Replacements in a minibinder against a helicase C-terminal domain-containing protein

The binder covered a strand of the target, together with neighbouring helices and loops. The target was a helicase C-terminal domain-containing protein from Alphaproteobacteria. All structures and binding effects described here came from computation, not measurement.

Target sequence: MDVKKIVSAYAGKNDKGQNEIDLKGLASDKAFREQAIKAVIKEVQEKDDVCVLIPAFRRDNTHLSKLINELALTLQVKTLVTGDVTNLKRVKSHPKNIMLIKQSFRTGKELQAQIDEIKAMGCTVSVFCLLAHSSAKLQSFGYQNEVKIKALVAVDEIPYI

Starting binder, 63 residues: EIDFDPDDWLAFFNVPDADGDRRYVALVLDPDGDAVAVYEVDDGDLREREDDDDLTRRALDAL

The predicted pose of the binder on its target:
Amino acid sequence: MDVKKIVSAYAGKNDKGQNEIDLKGLASDKAFREQAIKAVIKEVQEKDDVCVLIPAFRRDNTHLSKLINELALTLQVKTLVTGDVTNLKRVKSHPKNIMLIKQSFRTGKELQAQIDEIKAMGCTVSVFCLLAHSSAKLQSFGYQNEVKIKALVAVDEIPYI
Amino acid sequence: EIDFDPDDWLAFFNVPDADGDRRYVALVLDPDGDAVAVYEVDDGDLREREDDDDLTRRALDAL
Repeated sequence: MDVKKIVSAYAGKNDKGQNEIDLKGLASDKAFREQAIKAVIKEVQEKDDVCVLIPAFRRDNTHLSKLINELALTLQVKTLVTGDVTNLKRVKSHPKNIMLIKQSFRTGKELQAQIDEIKAMGCTVSVFCLLAHSSAKLQSFGYQNEVKIKALVAVDEIPYI
Repeated sequence: EIDFDPDDWLAFFNVPDADGDRRYVALVLDPDGDAVAVYEVDDGDLREREDDDDLTRRALDAL
């Protein structure tokens, strides 16, 4: 399944004519969720010793709950932590190589603070976003913050929106 | 499916048992780090272990 085609079905324009993705609809899409899980598993399995951190996991986020459940069932040998970055300090057994999983990337303001805090703990960090609004901004962010960052899909790389 | 309050958080990790086997668990933790619930992978699903104080204590020790 072409993940860019799946995402294109949830694309629209906001009042300023900018591309906007229905993130709730996309996250509830079974085919997208299957592609996201495969991609996260691939990224995590390429690392020998990694702690996955998913800061956006909350009770009222049903689509993220389904992702967490499927990841946990598949990645049973990996440490996975949800919630605030400071929760890493509360898990003394976690690996120091942290992979942040983000639902989306637009400006990276919150992400930058999270990266800085993880580095301050003496950990290494990489980022995997399910969706980035701009590939160029994502790459620039990674360079400026000295972090490896990838996205499953970049909206500005979808040819038919 | 894991049920939890808005400020709770989850930690998934392996807890060794006495025989050296690994049990992959999810601790539901309140903001103070106290365990609210423990879940374990069982038959392809996450199931709460409501009356297993020993698993909860071992998981907190291994956390």

Each variant was compared with the template, the best design up to that point.

(1) Phe4Met and Leu63Ile altered two binder loops. Phe4 had rested against target Phe57, Arg58 and Arg59, while Leu63 had packed on target Val91 and hydrogen-bonded to Lys92 and Ser93. The modelled interface deteriorated sharply. Met4 kept only Phe57 and Ile63 lost the hydrogen bonds, so either loss may have mattered.

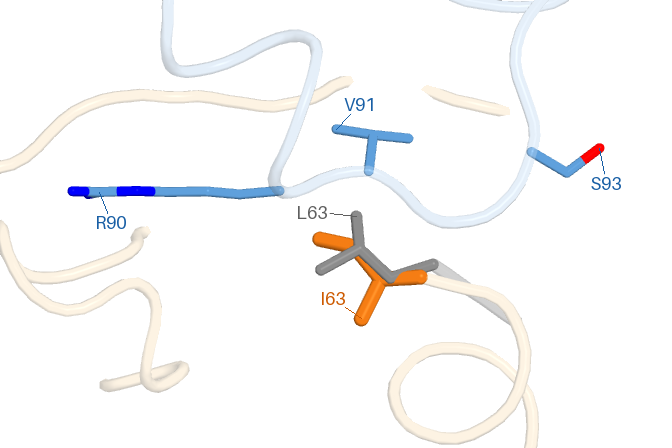
Leu63Ile beside target Arg90, Val91 and Ser93, with the old side chain gray, the new one orange and target residues blue. These views use one predicted model apiece and draw its polar contacts as dashes; the text counts only contacts that most of the models share.

(2) Tyr24Trp accompanied Ala62Glu. Tyr24, on the binder's second strand, had contacted target Ala72 and Gln76 and hydrogen-bonded to the Lys78 backbone; helical Ala62 had grazed target Ser93. The pair was predicted to be very damaging. Trp24 lay against target residues 76–78 without that bond, and Glu62 took over Leu63's backbone bond to target Lys92. The two effects could not be separated.

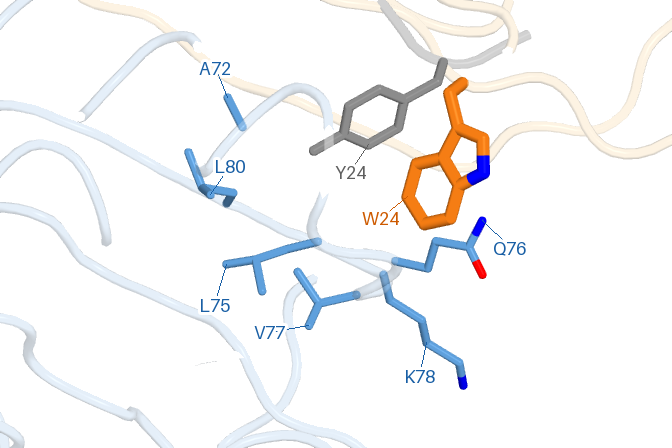
Tyr24Trp near target Ala72, Gln76, Val77 and Lys78.

(3) Tyr24Gln replaced the same ring, and Gly33Tyr a loop glycine that had brushed target Arg90. Together they were expected to reduce affinity greatly. No reliable binding arrangement emerged, leaving the cause uncertain.

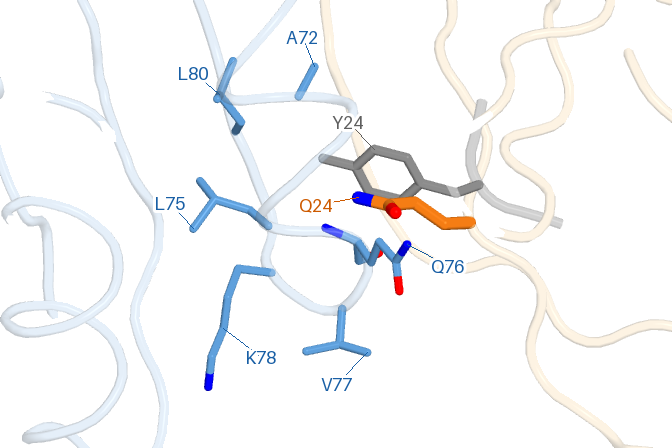
Tyr24Gln near target Ala72, Gln76 and Lys78.

(4) Asp5Asn and Trp9His changed a loop residue salt-bridged to target Arg59 and a first-strand residue nestled among target Val81, Asn87, Arg90 and Val91. The modelled interaction became far weaker. The binder could not be placed confidently; losing the charge, the broad indole surface or both may have been responsible.

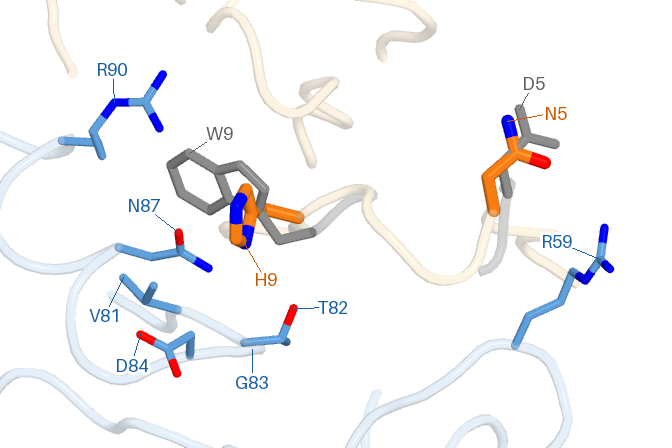
Trp9His and Asp5Asn, overlaid on the earlier pose, near target Arg59, Val81, Asn87 and Arg90.

(5) Phe12Arg replaced a first-strand ring that had contacted target Ile68, Ala72 and Leu80, with its backbone paired to Leu80. This was expected to hurt binding. Arg12 hydrogen-bonded to the target's Ala72 and Leu75 backbones, and its own backbone paired with Thr79. A charged group probably suited this largely nonpolar patch less well.

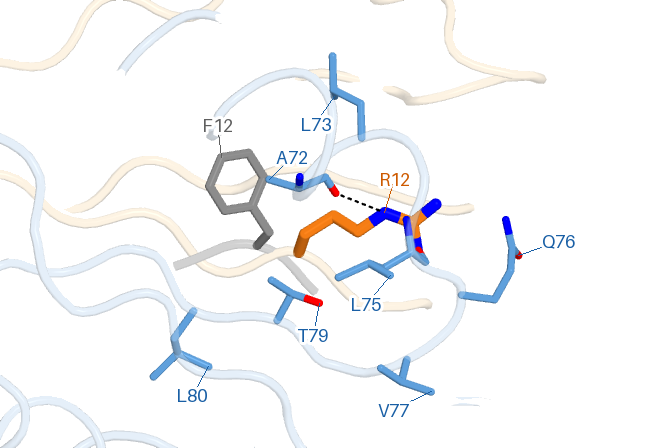
Phe12Arg near target Ala72, Leu75, Thr79 and Leu80.

(6) Ala11Thr enlarged a first-strand residue that had only lightly touched target Leu80 and Val91. The replacement was predicted to be severely damaging. No dependable pose was found, perhaps because a branched side chain crowded the paired strands.

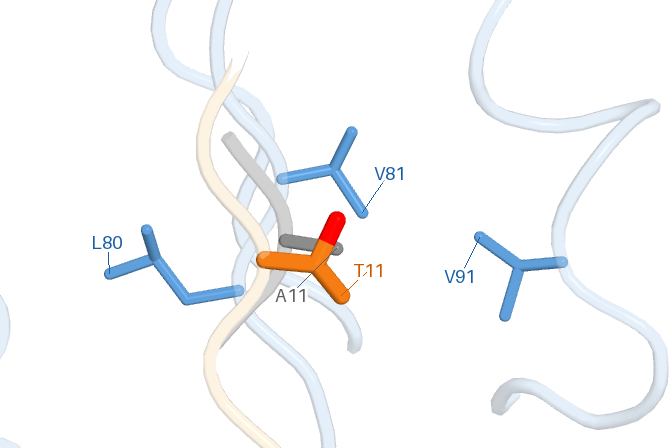
Ala11Thr beside target Leu80, Val81 and Val91.

(7) Leu10Ser was combined with Phe12Ser. Leu10, on the first strand, had packed on target Phe57 and Thr82 and paired with the Thr82 backbone; Phe12 had paired with target Leu80. The combination was predicted to be tolerated, and the template stayed. The serines paired with target Val81 and Thr79, a one-residue shift in strand register. New packing of binder Trp9 and Ala11 on target Leu80 may have offset the lost side chains.

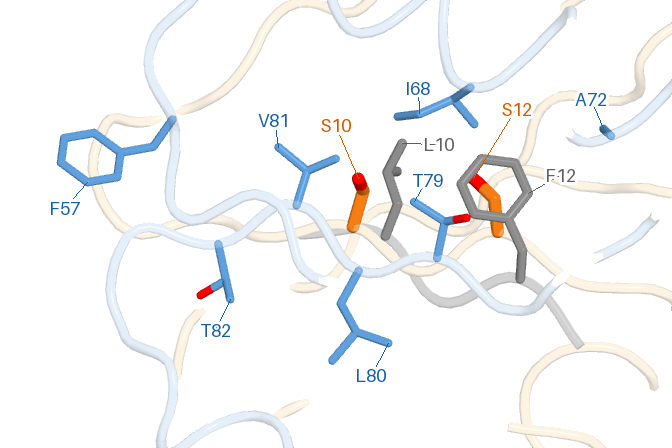
Leu10Ser and Phe12Ser along target Thr79, Leu80, Val81 and Thr82.

(8) Leu63Glu changed the binder's last residue, which had engaged target Val91, Lys92 and Ser93. A large reduction in affinity was expected. The binder adopted a different pose, with Glu63 just reaching target Arg59 and Thr62. The leucine had probably anchored this end through nonpolar contact.

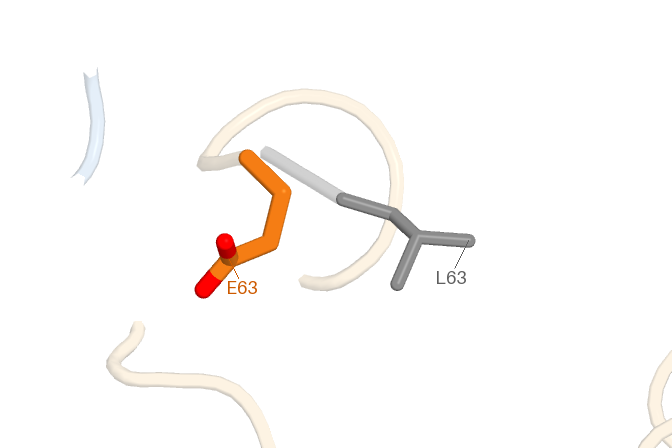
Leu63Glu, with the old binder overlaid on the new pose and no target residue close enough to draw.

(9) Leu10Ala shortened the side chain that had contacted target Phe57 and Thr82. The modelled interface improved, and this variant became the template. Ala10 paired with the target Val81 backbone, while binder Phe12 now paired with target Thr79 and packed on Ala72, Leu73 and Val81. A small residue apparently allowed the shifted register seen in variant 7, this time with the aromatic ring retained.

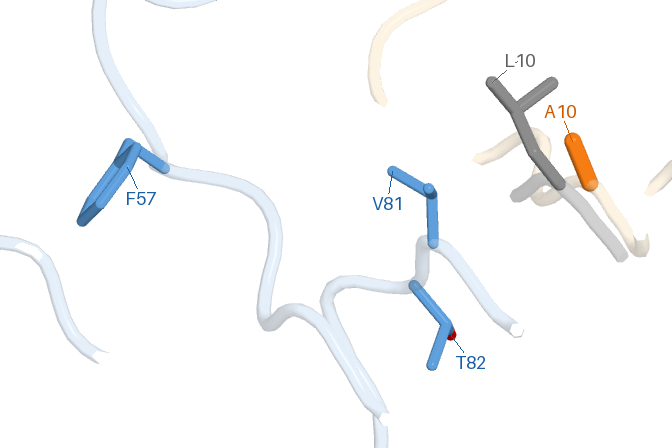
Leu10Ala near target Phe57, Val81 and Thr82.

(10) Ala11Ile, at a residue grazing target Thr79 and Leu80, was joined by Phe12Pro, at the ring just described. The modelled interaction weakened drastically. No trustworthy pose remained. Proline lacks the amide hydrogen used in strand pairing, and isoleucine is branched like threonine, so either could have disrupted the strand.

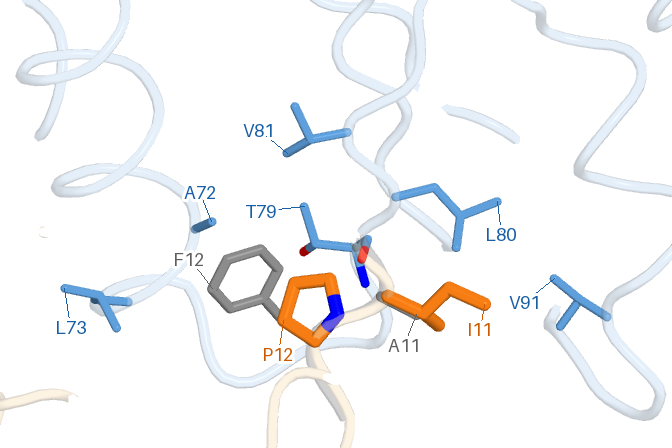
Ala11Ile and Phe12Pro, overlaid on the earlier pose, near target Ala72, Thr79, Leu80 and Val81.

(11) Tyr24Phe removed the hydroxyl from a residue that now hydrogen-bonded to the target Ala72 backbone and contacted Leu73 and Gln76. Affinity was expected to change little, and the template was kept. Phe24 retained only the Gln76 contact, suggesting that the hydroxyl contributed little.

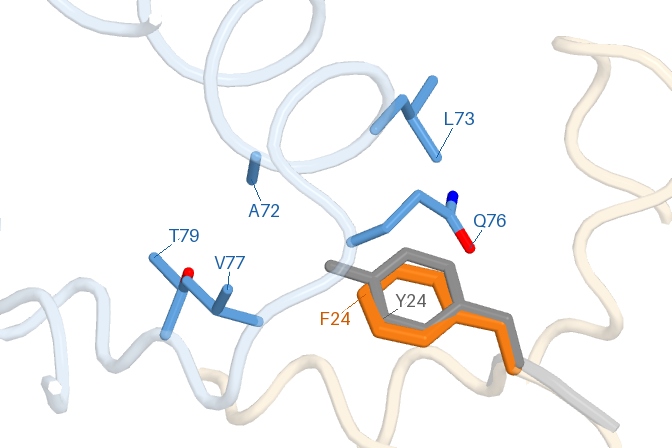
Tyr24Phe near target Ala72, Leu73 and Gln76.

(12) Ala10Leu came with Phe13Lys, also on the first strand. Ala10 had paired with target Val81, and Phe13 had lain against target Lys78. These replacements were expected to hurt binding badly. The original register returned, with Leu10 opposite target Thr82, and Lys13 reached target Val91 and Ser93. Reversing variant 9 probably contributed, although the lysine's share was unresolved.

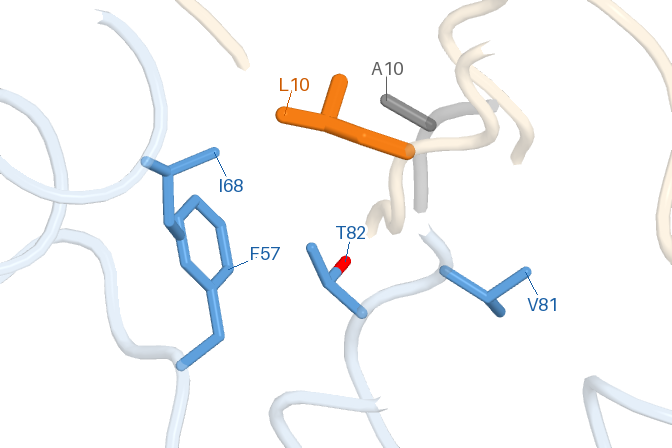
Ala10Leu near target Phe57, Val81 and Thr82.

(13) Ile2Ser replaced a loop residue in faint contact with target Asn69. The modelled interface deteriorated greatly. Ser2 made no stable contact, the pose shifted, and binder Ala10 paired with target Thr82 as in the original register. Isoleucine's slight contact did not explain so large an effect.

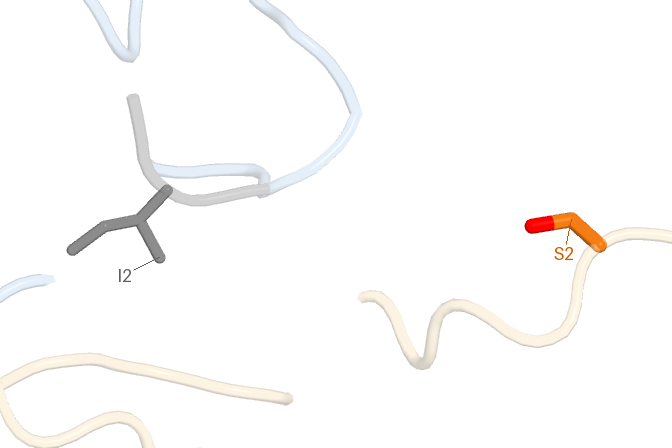
Ile2Ser, with the old binder overlaid on the new pose and no target residue close enough to draw.

(14) Asp30Lys reversed the charge of a loop residue with no persistent target contact. It was predicted to be tolerated but was not carried forward. Lys30 likewise stayed clear of the target, which probably explained the indifference.

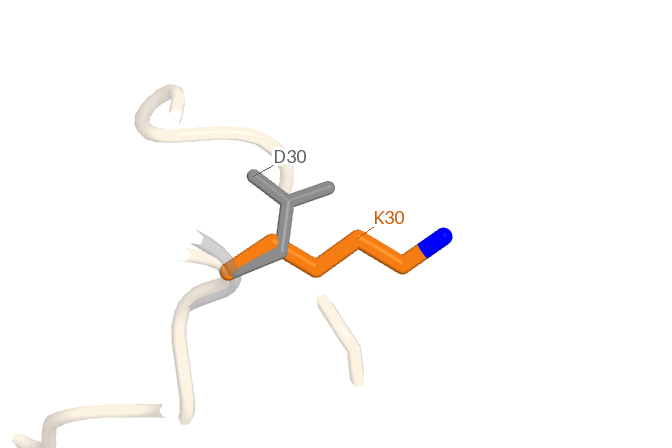
Asp30Lys, with no target residue close enough to draw.

(15) Ile2Leu and Leu63Phe altered both ends of the binder. Ile2 had skimmed target Asn69; Leu63 had packed on target Val91 and hydrogen-bonded through its backbone to Lys78 and Lys92. The modelled interaction got weaker. Leu2 still skimmed Asn69, while Phe63 kept Val91 and Lys92 but exchanged the Lys78 bond for one to Ser93. These modest differences identified no clear cause.

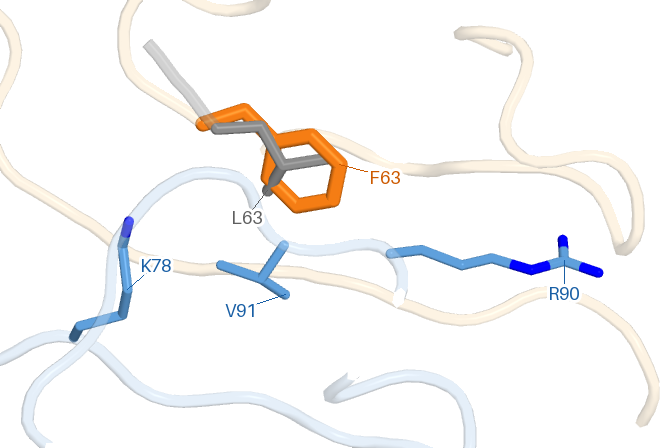
Leu63Phe near target Lys78, Arg90 and Val91.

(16) Phe4Ile was made with Tyr24Arg. Phe4 by then only brushed target Asn69 and Val81, and Tyr24 contacted target Ala72, Leu73 and Gln76. The pair was expected to enhance affinity and became the template. Ile4 packed on target Phe57, and Arg24 hydrogen-bonded to the target backbone at Leu75, Gln76 and Val77. Arginine plausibly suited the carbonyls just beyond the helix end, but neither replacement was tested alone.

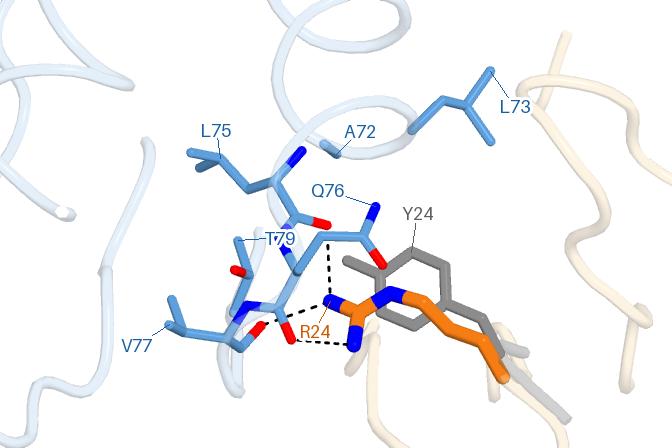
Tyr24Arg near target Leu75, Gln76 and Val77.

Variant 16 was the best overall. It carried Phe4Ile, Leu10Ala and Tyr24Arg, and its confidently modelled interface was far better than the starting one.

Final binder: EIDIDPDDWAAFFNVPDADGDRRRVALVLDPDGDAVAVYEVDDGDLREREDDDDLTRRALDAL

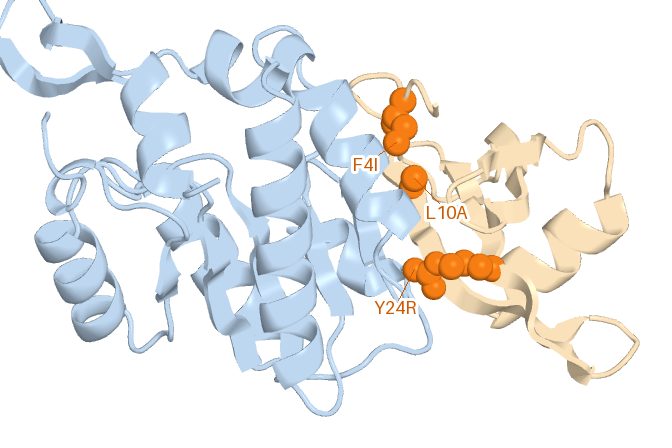
The final complex, with the target pale blue, the binder pale orange and the replaced side chains as orange spheres.

Overall, the predictions favored a binder strand paired with target Thr79 and Val81, with alanines at binder positions 10 and 11. Large nonpolar side chains flanked them: Trp9 against target Leu80, Thr82, Asn87, Arg90 and Val91, Phe12 against target Ala72 and Val81, and Phe13 against target Lys78. Around this core, the favored design placed Leu63 on target Val91, retained Ile2 near target Asn69, and combined Ile4 on target Phe57 with Arg24 at the target's Leu75–Val77 backbone. The predictions argued against branching at binder position 11, arginine at 12, serine at 2 and glutamate at 63, and preferred alanine to leucine at 10.